Q: A tryptophan sits on one helix of the target, with several binder side chains gathered around it. The target is a DUF222 domain-containing protein from Pseudonocardiaceae, and the binder is a 63-residue minibinder.

Target sequence: MSPLSSGPSVSGAHAGLERVLADIAAEREAQHAVHGVQQHLPDGTGPRWAGLADSARRECDRAAAAGRLTWRHILFEEVAEALAESDPIRLRRELVQVAAVGAQWLQAIDNRGVPAAAEGNRRGRHR

Starting binder: NEIRRQLQELLARTEREARTDDEAFDASIEIWLFLLLNGGFTDEEIAEGNRVVERIRAKVDAQ

Co-folded model of the target and the binder:
């Protein structure tokens, strides 16, 4: 742990990524335990949603230009791009990008200084 | 039918009420999710939703 290290610490895309990926893998195991195999579902995606993808991209671009870009903008755009794609190779690629934005957002949350208990407790309880 | 009535109410409400940049984005999310999740809309109905999204953004930008 190096929460307060101002020094050389790991930086870039790999900071905390292994923990995030482990959490995602654990969630996939839990989902499988509850729902089992669901391989027969159709994708439901396709070019009829191109307007959605275009709209989401423009909202992202506008927010970025205005200095107001948020994770909500980025996630919505990546999801919208996947929903507009029907080619299996391209859809797979878009879904990897959706997952990667989720992972990056989780890393950002982790980097904001957990443990959160420190903000809410002045009682100094220790366990 | 009921779902189409709900769509028209959503389109009218969001177009009337959105005033800020964030509210225009929120409206776009509401409209697109409604179209995505309820199914059964024609391509023309989806295009109508898109036009309302664009009008909301244009109105907000003009303020």
């Amino acid at each position: 742990m190096s929460p307060l290290s101002s020094g050389p610490s790991v930086s870039g895309a790999h900071a905390g990524l292994e923990r995030v990926l482990a959490d995602i893998a654990a969630e996939r195991e839990a989902q499988h335990a509850v729902h089992g195999v669901q391989q027969h579902l159709p994708d439901g995606t396709g070019p009829r949603w191109a307007g959605l993808a275009d709209s989401a991209r423009r909202e992202c671009d506008r927010a970025a230009a205005a200095g107001r870009l948020t994770w909500r903008h980025i996630l919505f755009e990546e999801v919208a791009e996947a929903l507009a794609e029907s080619d299996p190779i391209r859809l797979r690629r878009e879904l990897v990008q959706v997952a990667a934005v989720g992972a990056q957002w989780l890393q950002a949350i982790d980097n904001r200084g957990v443990p959160a208990a420190a903000e809410g407790n002045r009682r100094g309880r220790h366990r | 039918n009921e779902i189409r009535r709900q769509l028209q109410e959503l389109l009218a409400r969001t177009e009337r009420e959105a005033r800020t940049d964030d509210e225009a984005f929120d409206a776009s999310i509401e409209i697109w999710l409604f179209l995505l999740l309820n199914g059964g809309f024609t391509d023309e109905e989806i295009a109508e939703g898109n036009r309302v999204v664009e009008r909301i953004r244009a109105k907000v930008d003009a303020q």

How do the two meet?

A: Binder helices 2 and 3 lie across that tryptophan, target W49, and its hydrophobic neighbors L52, F76 and L83. Charged target residues, including R48, R58, E59, R62 and R72, border this surface. Every structure and every change in binding here is a prediction rather than a measurement. Each variant is compared with the parent, the best design so far.

Q: Binder I29, on helix 2, rests against target F76. What does I29->E do?

A: It is predicted to be neutral, so the parent stays. The glutamate keeps the F76 contact and forms a salt bridge with target R72, perhaps only enough to offset the cost of partly burying a charge.

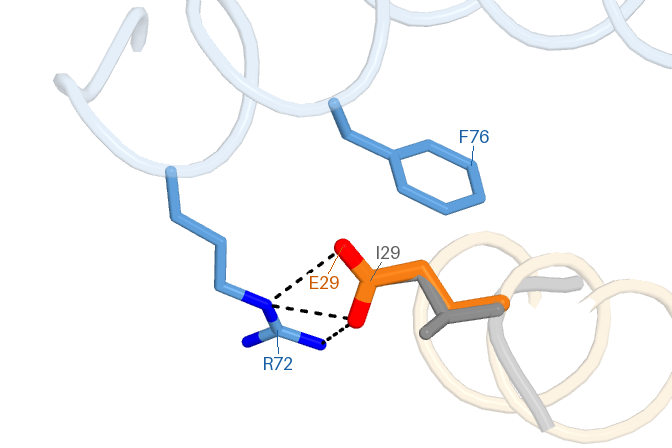
I29->E is shown with target R72 and F76, the old side chain in gray, the new one in orange and target residues in blue. Here and below, any dashes link polar atoms that lie close in one sampled model; a bond that most other predictions lack is treated as absent in the text.

Q: N50, on binder helix 3, only grazes target G51. What about N50->R?

A: It ranks about the same and is not kept. The arginine also just brushes G51, so its extra length seems to find no use in this pose.

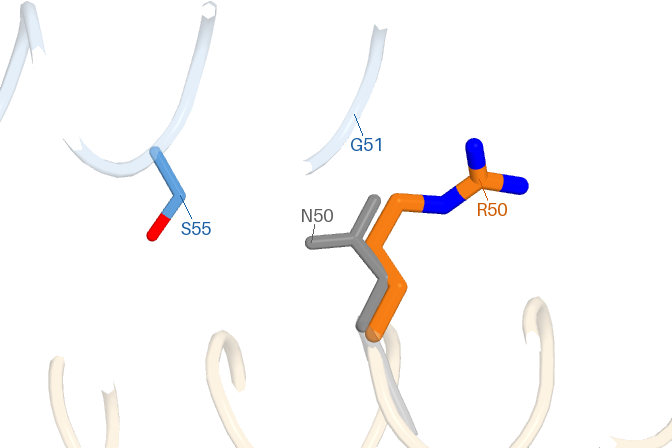
N50->R appears beside target G51 and S55.

Q: Binder S28, on helix 2, hardly reaches target S55 and E59. And S28->L?

A: The predicted effect is negligible, leaving the parent unchanged. Leucine fits against target S55, E59 and F76, but binder E54 loses its salt bridge to target R58, which may cancel the gain.

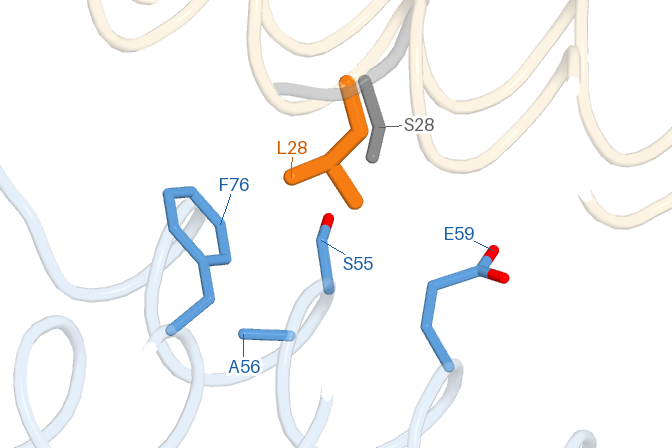
S28->L is drawn with target S55, A56, E59 and F76.

Q: On helix 2, binder D21 skims target R62 and R68, while L35 leans on target W49. How do D21->Q and L35->I fare together?

A: They rank far worse. The complex cannot be modelled reliably, so there are no contacts to explain the result or assign it to either mutation.

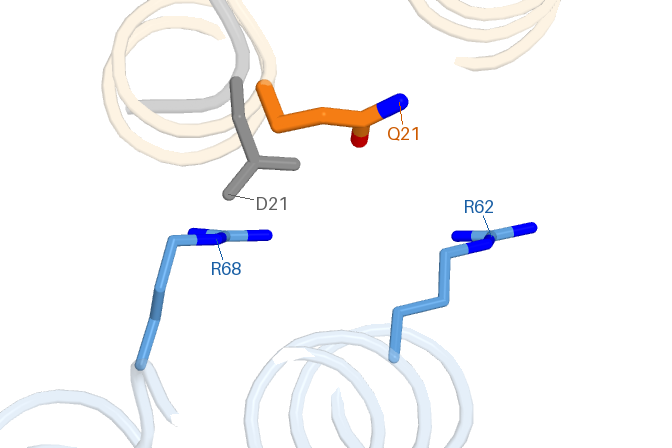
D21->Q is shown near target R62 and R68.

Q: Suppose S28->L and I29->E come together, replacing the serine near target S55 and the isoleucine on target F76?

A: The pair is predicted to be beneficial and becomes the parent. Binder L28 lies against target S55, A56, E59 and F76, and E29 pairs with target R72. Binder W32 also shifts from target G51 toward F76, A80 and L83. Neither mutation helps alone, so together they may let helix 2 settle better on the hydrophobic surface.

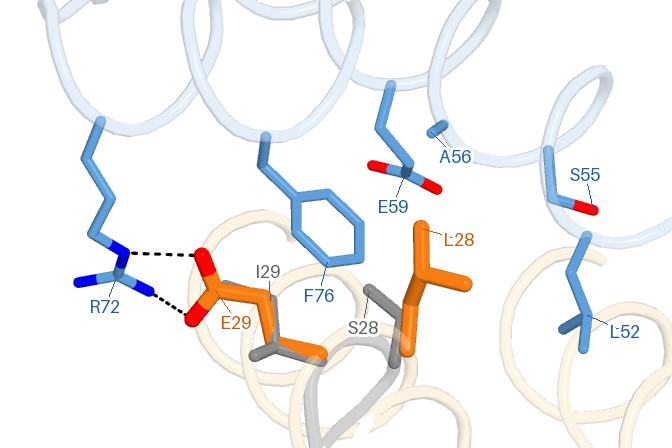
S28->L and I29->E appear with target L52, S55, A56, E59, R72 and F76.

Q: Binder A24, on helix 2, makes only glancing contact with target E59. What of A24->E?

A: It is computed to be strongly unfavorable. The glutamate gains a salt bridge to target R62 but presses against E59, and repulsion between the two acids probably outweighs that gain.

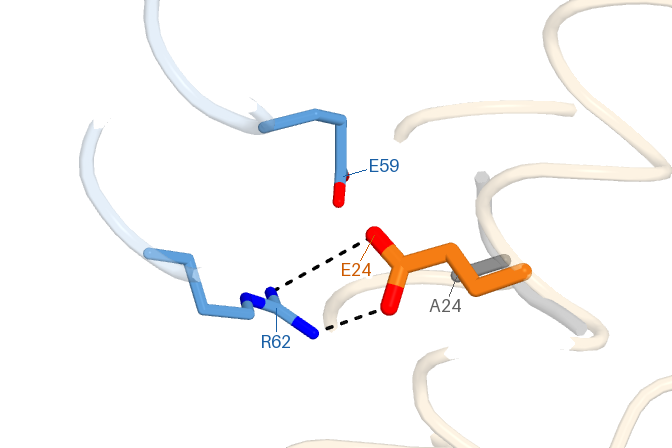
A24->E is drawn beside target E59 and R62.

Q: Binder L28 covers target S55, A56, E59 and F76, and L36, further along helix 2, touches target W49 and L83. What follows from L28->F with L36->T?

A: The variant ranks worse. Phenylalanine adds target L52, while threonine loses L83. Crowding by the ring or lost hydrophobic cover could be responsible, but the two cannot be separated.

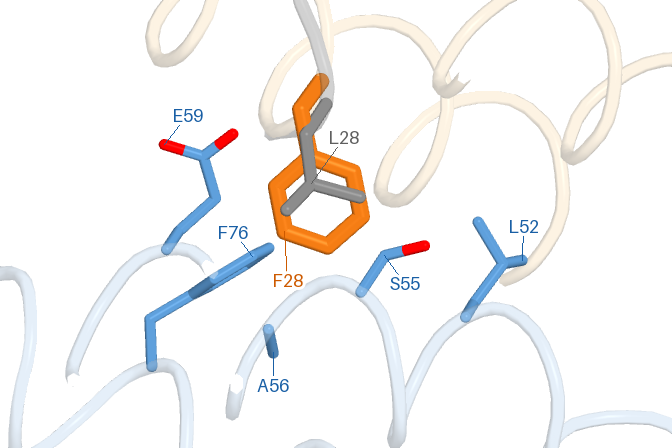
L28->F is shown with target L52, S55, A56, E59 and F76.

Q: Binder D26, on helix 2, has a salt bridge to target R72. Binder N50 now contacts target G51 and L52 and hydrogen-bonds to S55. What about D26->E with N50->R?

A: The predicted effect is positive, and both mutations pass into the parent. E26 scarcely reaches R72. R50 keeps the asparagine's contacts and adds a hydrogen bond to the G51 backbone, despite lying near the like charge of target R58. That bond may contribute, though N50->R alone is neutral in the starting design and neither mutation is isolated here.

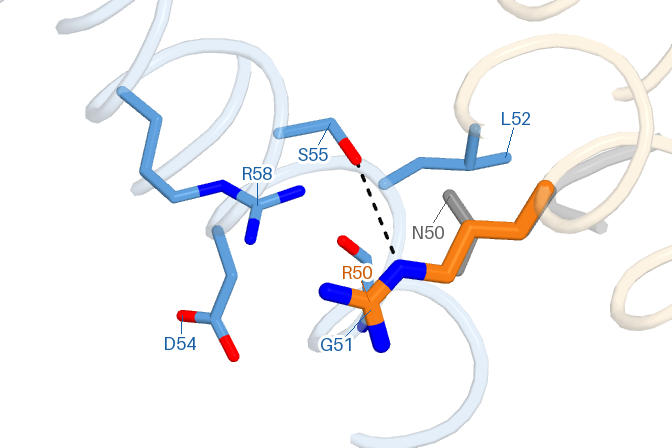
N50->R appears among target G51, L52, D54, S55 and R58.

Q: Binder D21 lies just within reach of target R68. How does D21->N do?

A: It is expected to hurt. The asparagine only skims target R62, so direct contacts explain little. A negative charge near these arginines may be useful even without a close pairing.

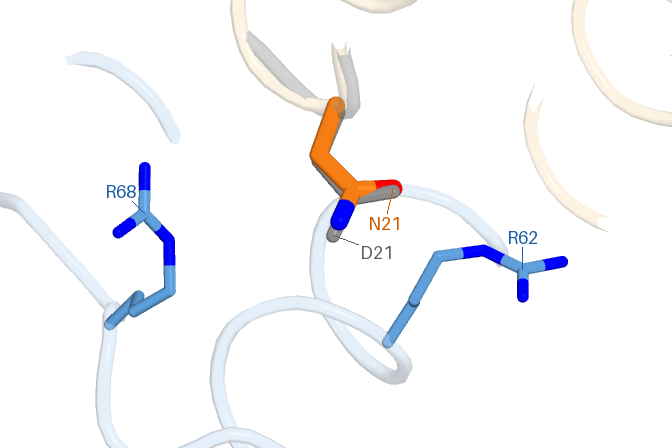
D21->N is drawn with target R62 and R68.

Q: Binder E29 pairs with target R72 and touches F76. W32, on the same helix, spans target L52, F76, V79, A80 and L83. What about E29->L with W32->Y?

A: The combination is predicted to be deleterious. L29 touches R72 and F76 but cannot form the salt bridge, which binder E26 takes up. Y32 gains target W49 and gives up V79 and L83. This variant alone cannot say which change costs more.

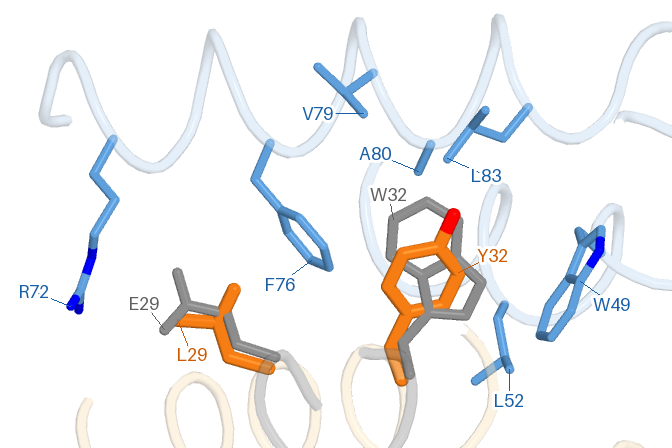
W32->Y and E29->L are shown with target W49, L52, R72, F76, V79, A80 and L83.

Q: R57, on binder helix 3, forms a salt bridge with target E59 while lying against target R62. And R57->Y?

A: It ranks far worse. Tyrosine touches both residues and hydrogen-bonds to E59, but a neutral donor appears to be a poor substitute for the charge pair. Binder L28 also loses contact with E59.

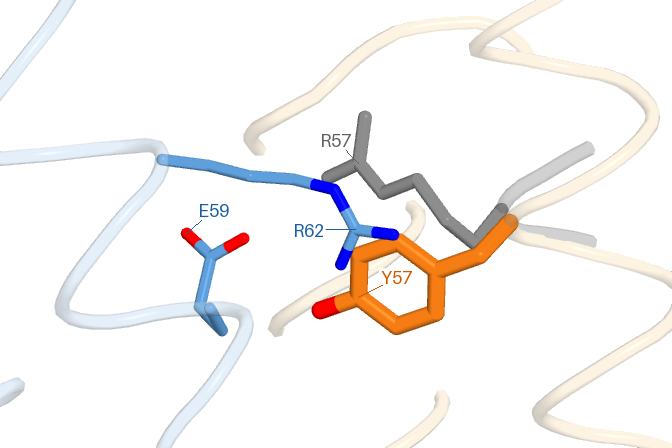
R57->Y appears next to target E59 and R62.

Q: What happens with L28->Q, at the binder leucine covering target S55, A56, E59 and F76?

A: The predicted effect is strongly negative. Glutamine hydrogen-bonds to E59 but loses the other contacts, and binder W32 slips off target F76, A80 and L83. This suggests that a hydrophobic residue at 28 helps seat the nearby ring.

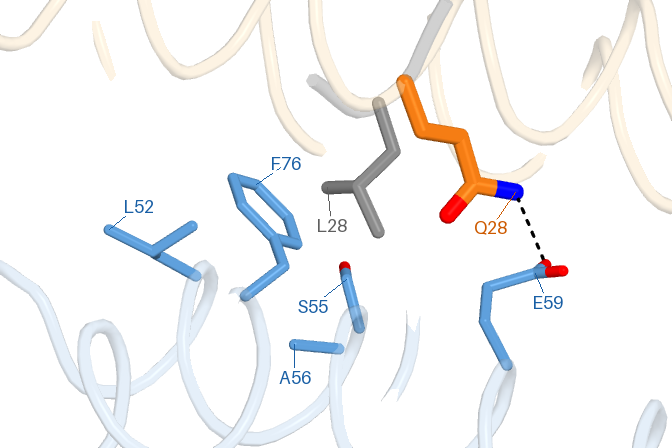
L28->Q is drawn with target L52, S55, A56, E59 and F76.

Q: Binder E29 pairs with target R72, and binder R50 hydrogen-bonds to target G51 and S55. How do E29->R and R50->N fare?

A: Together they are computed to be highly unfavorable. R29 keeps only target F76, leaving R72 to binder E26, and N50 hardly reaches the target. Binder W32 also leaves target F76 and A80. The charge reversal and the lost hydrogen bonds are both plausible causes.

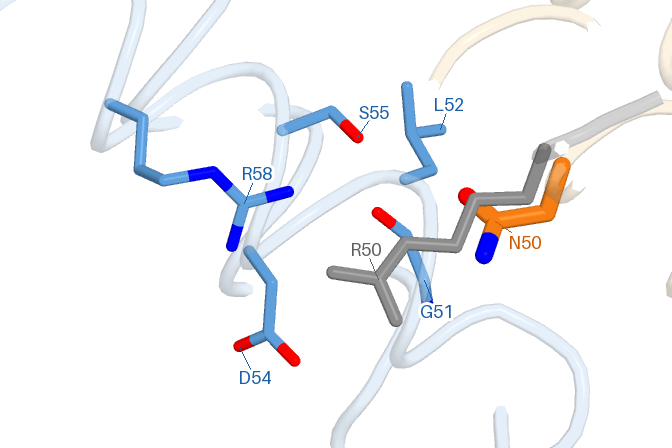
R50->N is shown with target G51, L52, D54, S55 and R58.

Q: V53, on binder helix 3, lightly brushes target L52 and S55. What does V53->N do?

A: It ranks worse. The asparagine makes no lasting target contact, and binder R50 loses its hydrogen bonds to target G51 and S55 along with its L52 contact. The valine may act mainly by holding R50 in place.

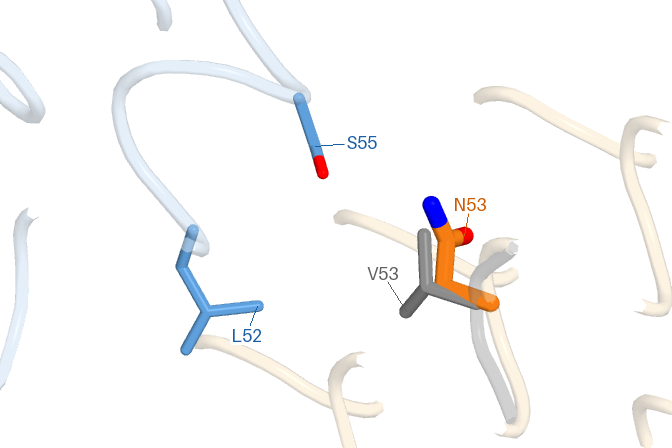
V53->N appears near target L52 and S55.

Q: Binder L35 sits against target W49. What about L35->V?

A: It is expected to hurt badly. Valine still touches W49, although binder R50 loses its hydrogen bonds to the target. The local contacts do not explain so large an effect. A shorter, beta-branched residue may fit less closely or destabilize helix 2, which would also fit the poor result of the variant containing L35->I.

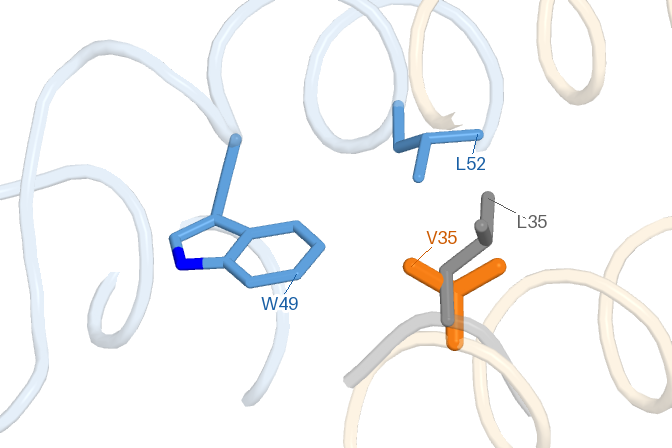
L35->V is drawn beside target W49 and L52.

Q: And R57->D, at the binder arginine that pairs with target E59 beside R62?

A: It is predicted to be strongly deleterious. Aspartate forms salt bridges with target R58 and R62, but it sits near the like charge of E59, and binder R50 loses its hydrogen bonds. Taken with the tyrosine result, this suggests that pairing with E59 is what matters here.

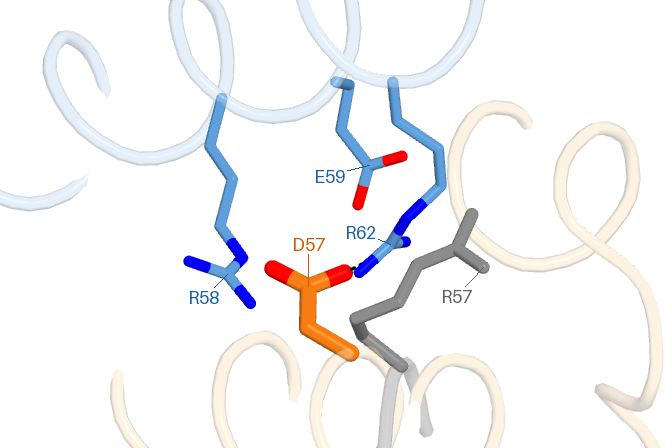
R57->D is shown with target R58, E59 and R62.

Q: Binder W32 spans target L52, F76, V79, A80 and L83. What does W32->Y do alone?

A: It ranks far better and becomes the parent. Tyrosine keeps L52, F76 and A80 and trades V79 and L83 for target W49, so the smaller ring may fit better between the target's two aromatics. It also points to E29->L as the liability when the two mutations are combined.

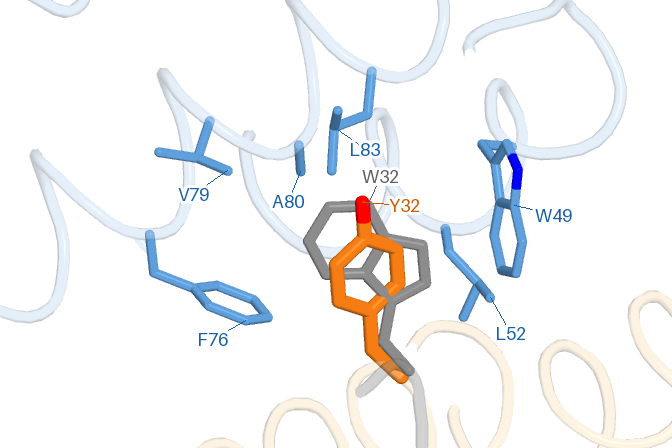
W32->Y appears among target W49, L52, F76, V79, A80 and L83.

Q: F41, in a binder loop, makes a backbone hydrogen bond to target R48, and D61, on helix 3, pairs with target R62. What of F41->P with D61->T?

A: The predicted effect is large and negative. Proline keeps the hydrogen bond and touches target W49, while threonine has no stable partner. The lost salt bridge, a strained loop or both could account for it.

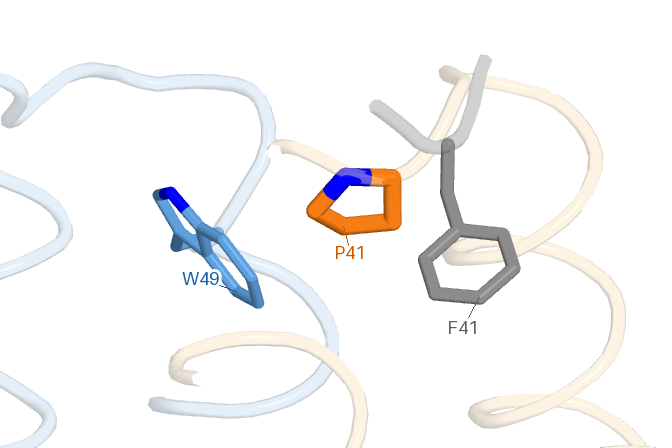
F41->P is drawn next to target W49.

Q: Binder R50 now touches target G51 and L52, hydrogen-bonds to S55 and pairs with D54, while binder D61 pairs with target R62. How do R50->S and D61->H fare?

A: They are computed to be unfavorable. Serine retains only L52, and histidine merely grazes R62. Each position loses a salt bridge, which is the likely cause, though their shares are unknown.

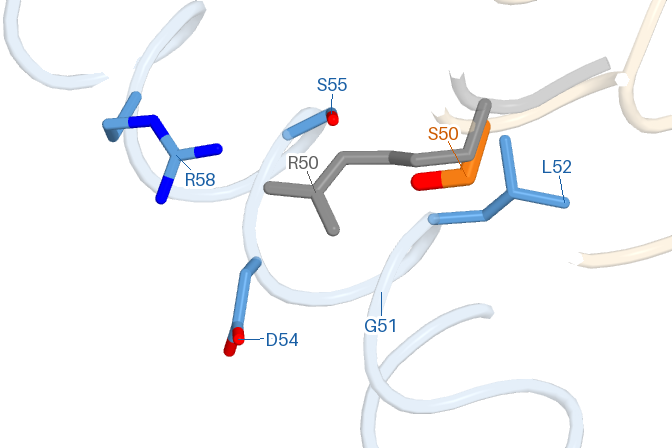
R50->S is shown with target G51, L52, D54, S55 and R58.

Q: Which design ranks best overall?

A: The one carrying D26->E, S28->L, I29->E, W32->Y and N50->R. It ranks far better than the start, and its interface is predicted with confidence.

Its sequence: NEIRRQLQELLARTEREARTDDEAFEALEEIYLFLLLNGGFTDEEIAEGRRVVERIRAKVDAQ

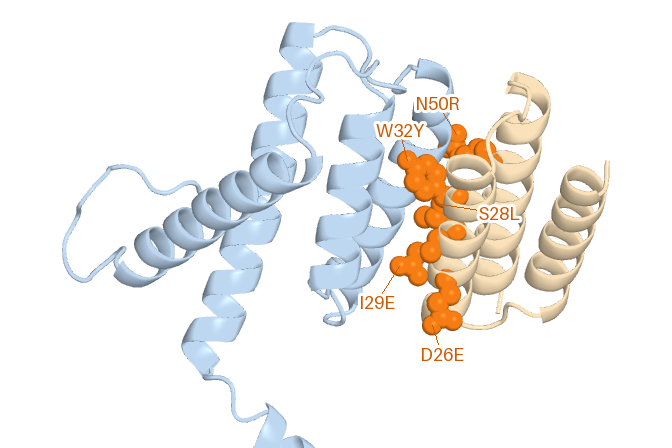
The whole final complex is shown with the target in pale blue, the binder in pale orange and the side chains that differ from the start as orange spheres.

Q: What does this target want from a binder?

A: The predictions favor a hydrophobic face on binder helix 2. Tyrosine at 32 sits between target W49 and F76, leucine at 28 over A56 and F76, and leucines at 35 and 36 on W49. Binder F25 and I46 extend the packing, though no variant probes them.

Around that center they favor matched charges, most clearly binder R57 facing target E59, and binder E29, in company with L28, facing target R72. The best model also pairs binder R50 with target D54, and binder D21, D43, E54 and D61 with target R68, R48, R58 and R62 respectively.

They disfavor acids at binder 24 or 57 beside target E59, polar amides at 28 or 53, valine at 35, and losing the charge at 21 or 57. A new salt bridge or hydrogen bond is not expected to help if it brings like charges together or unseats the hydrophobic center.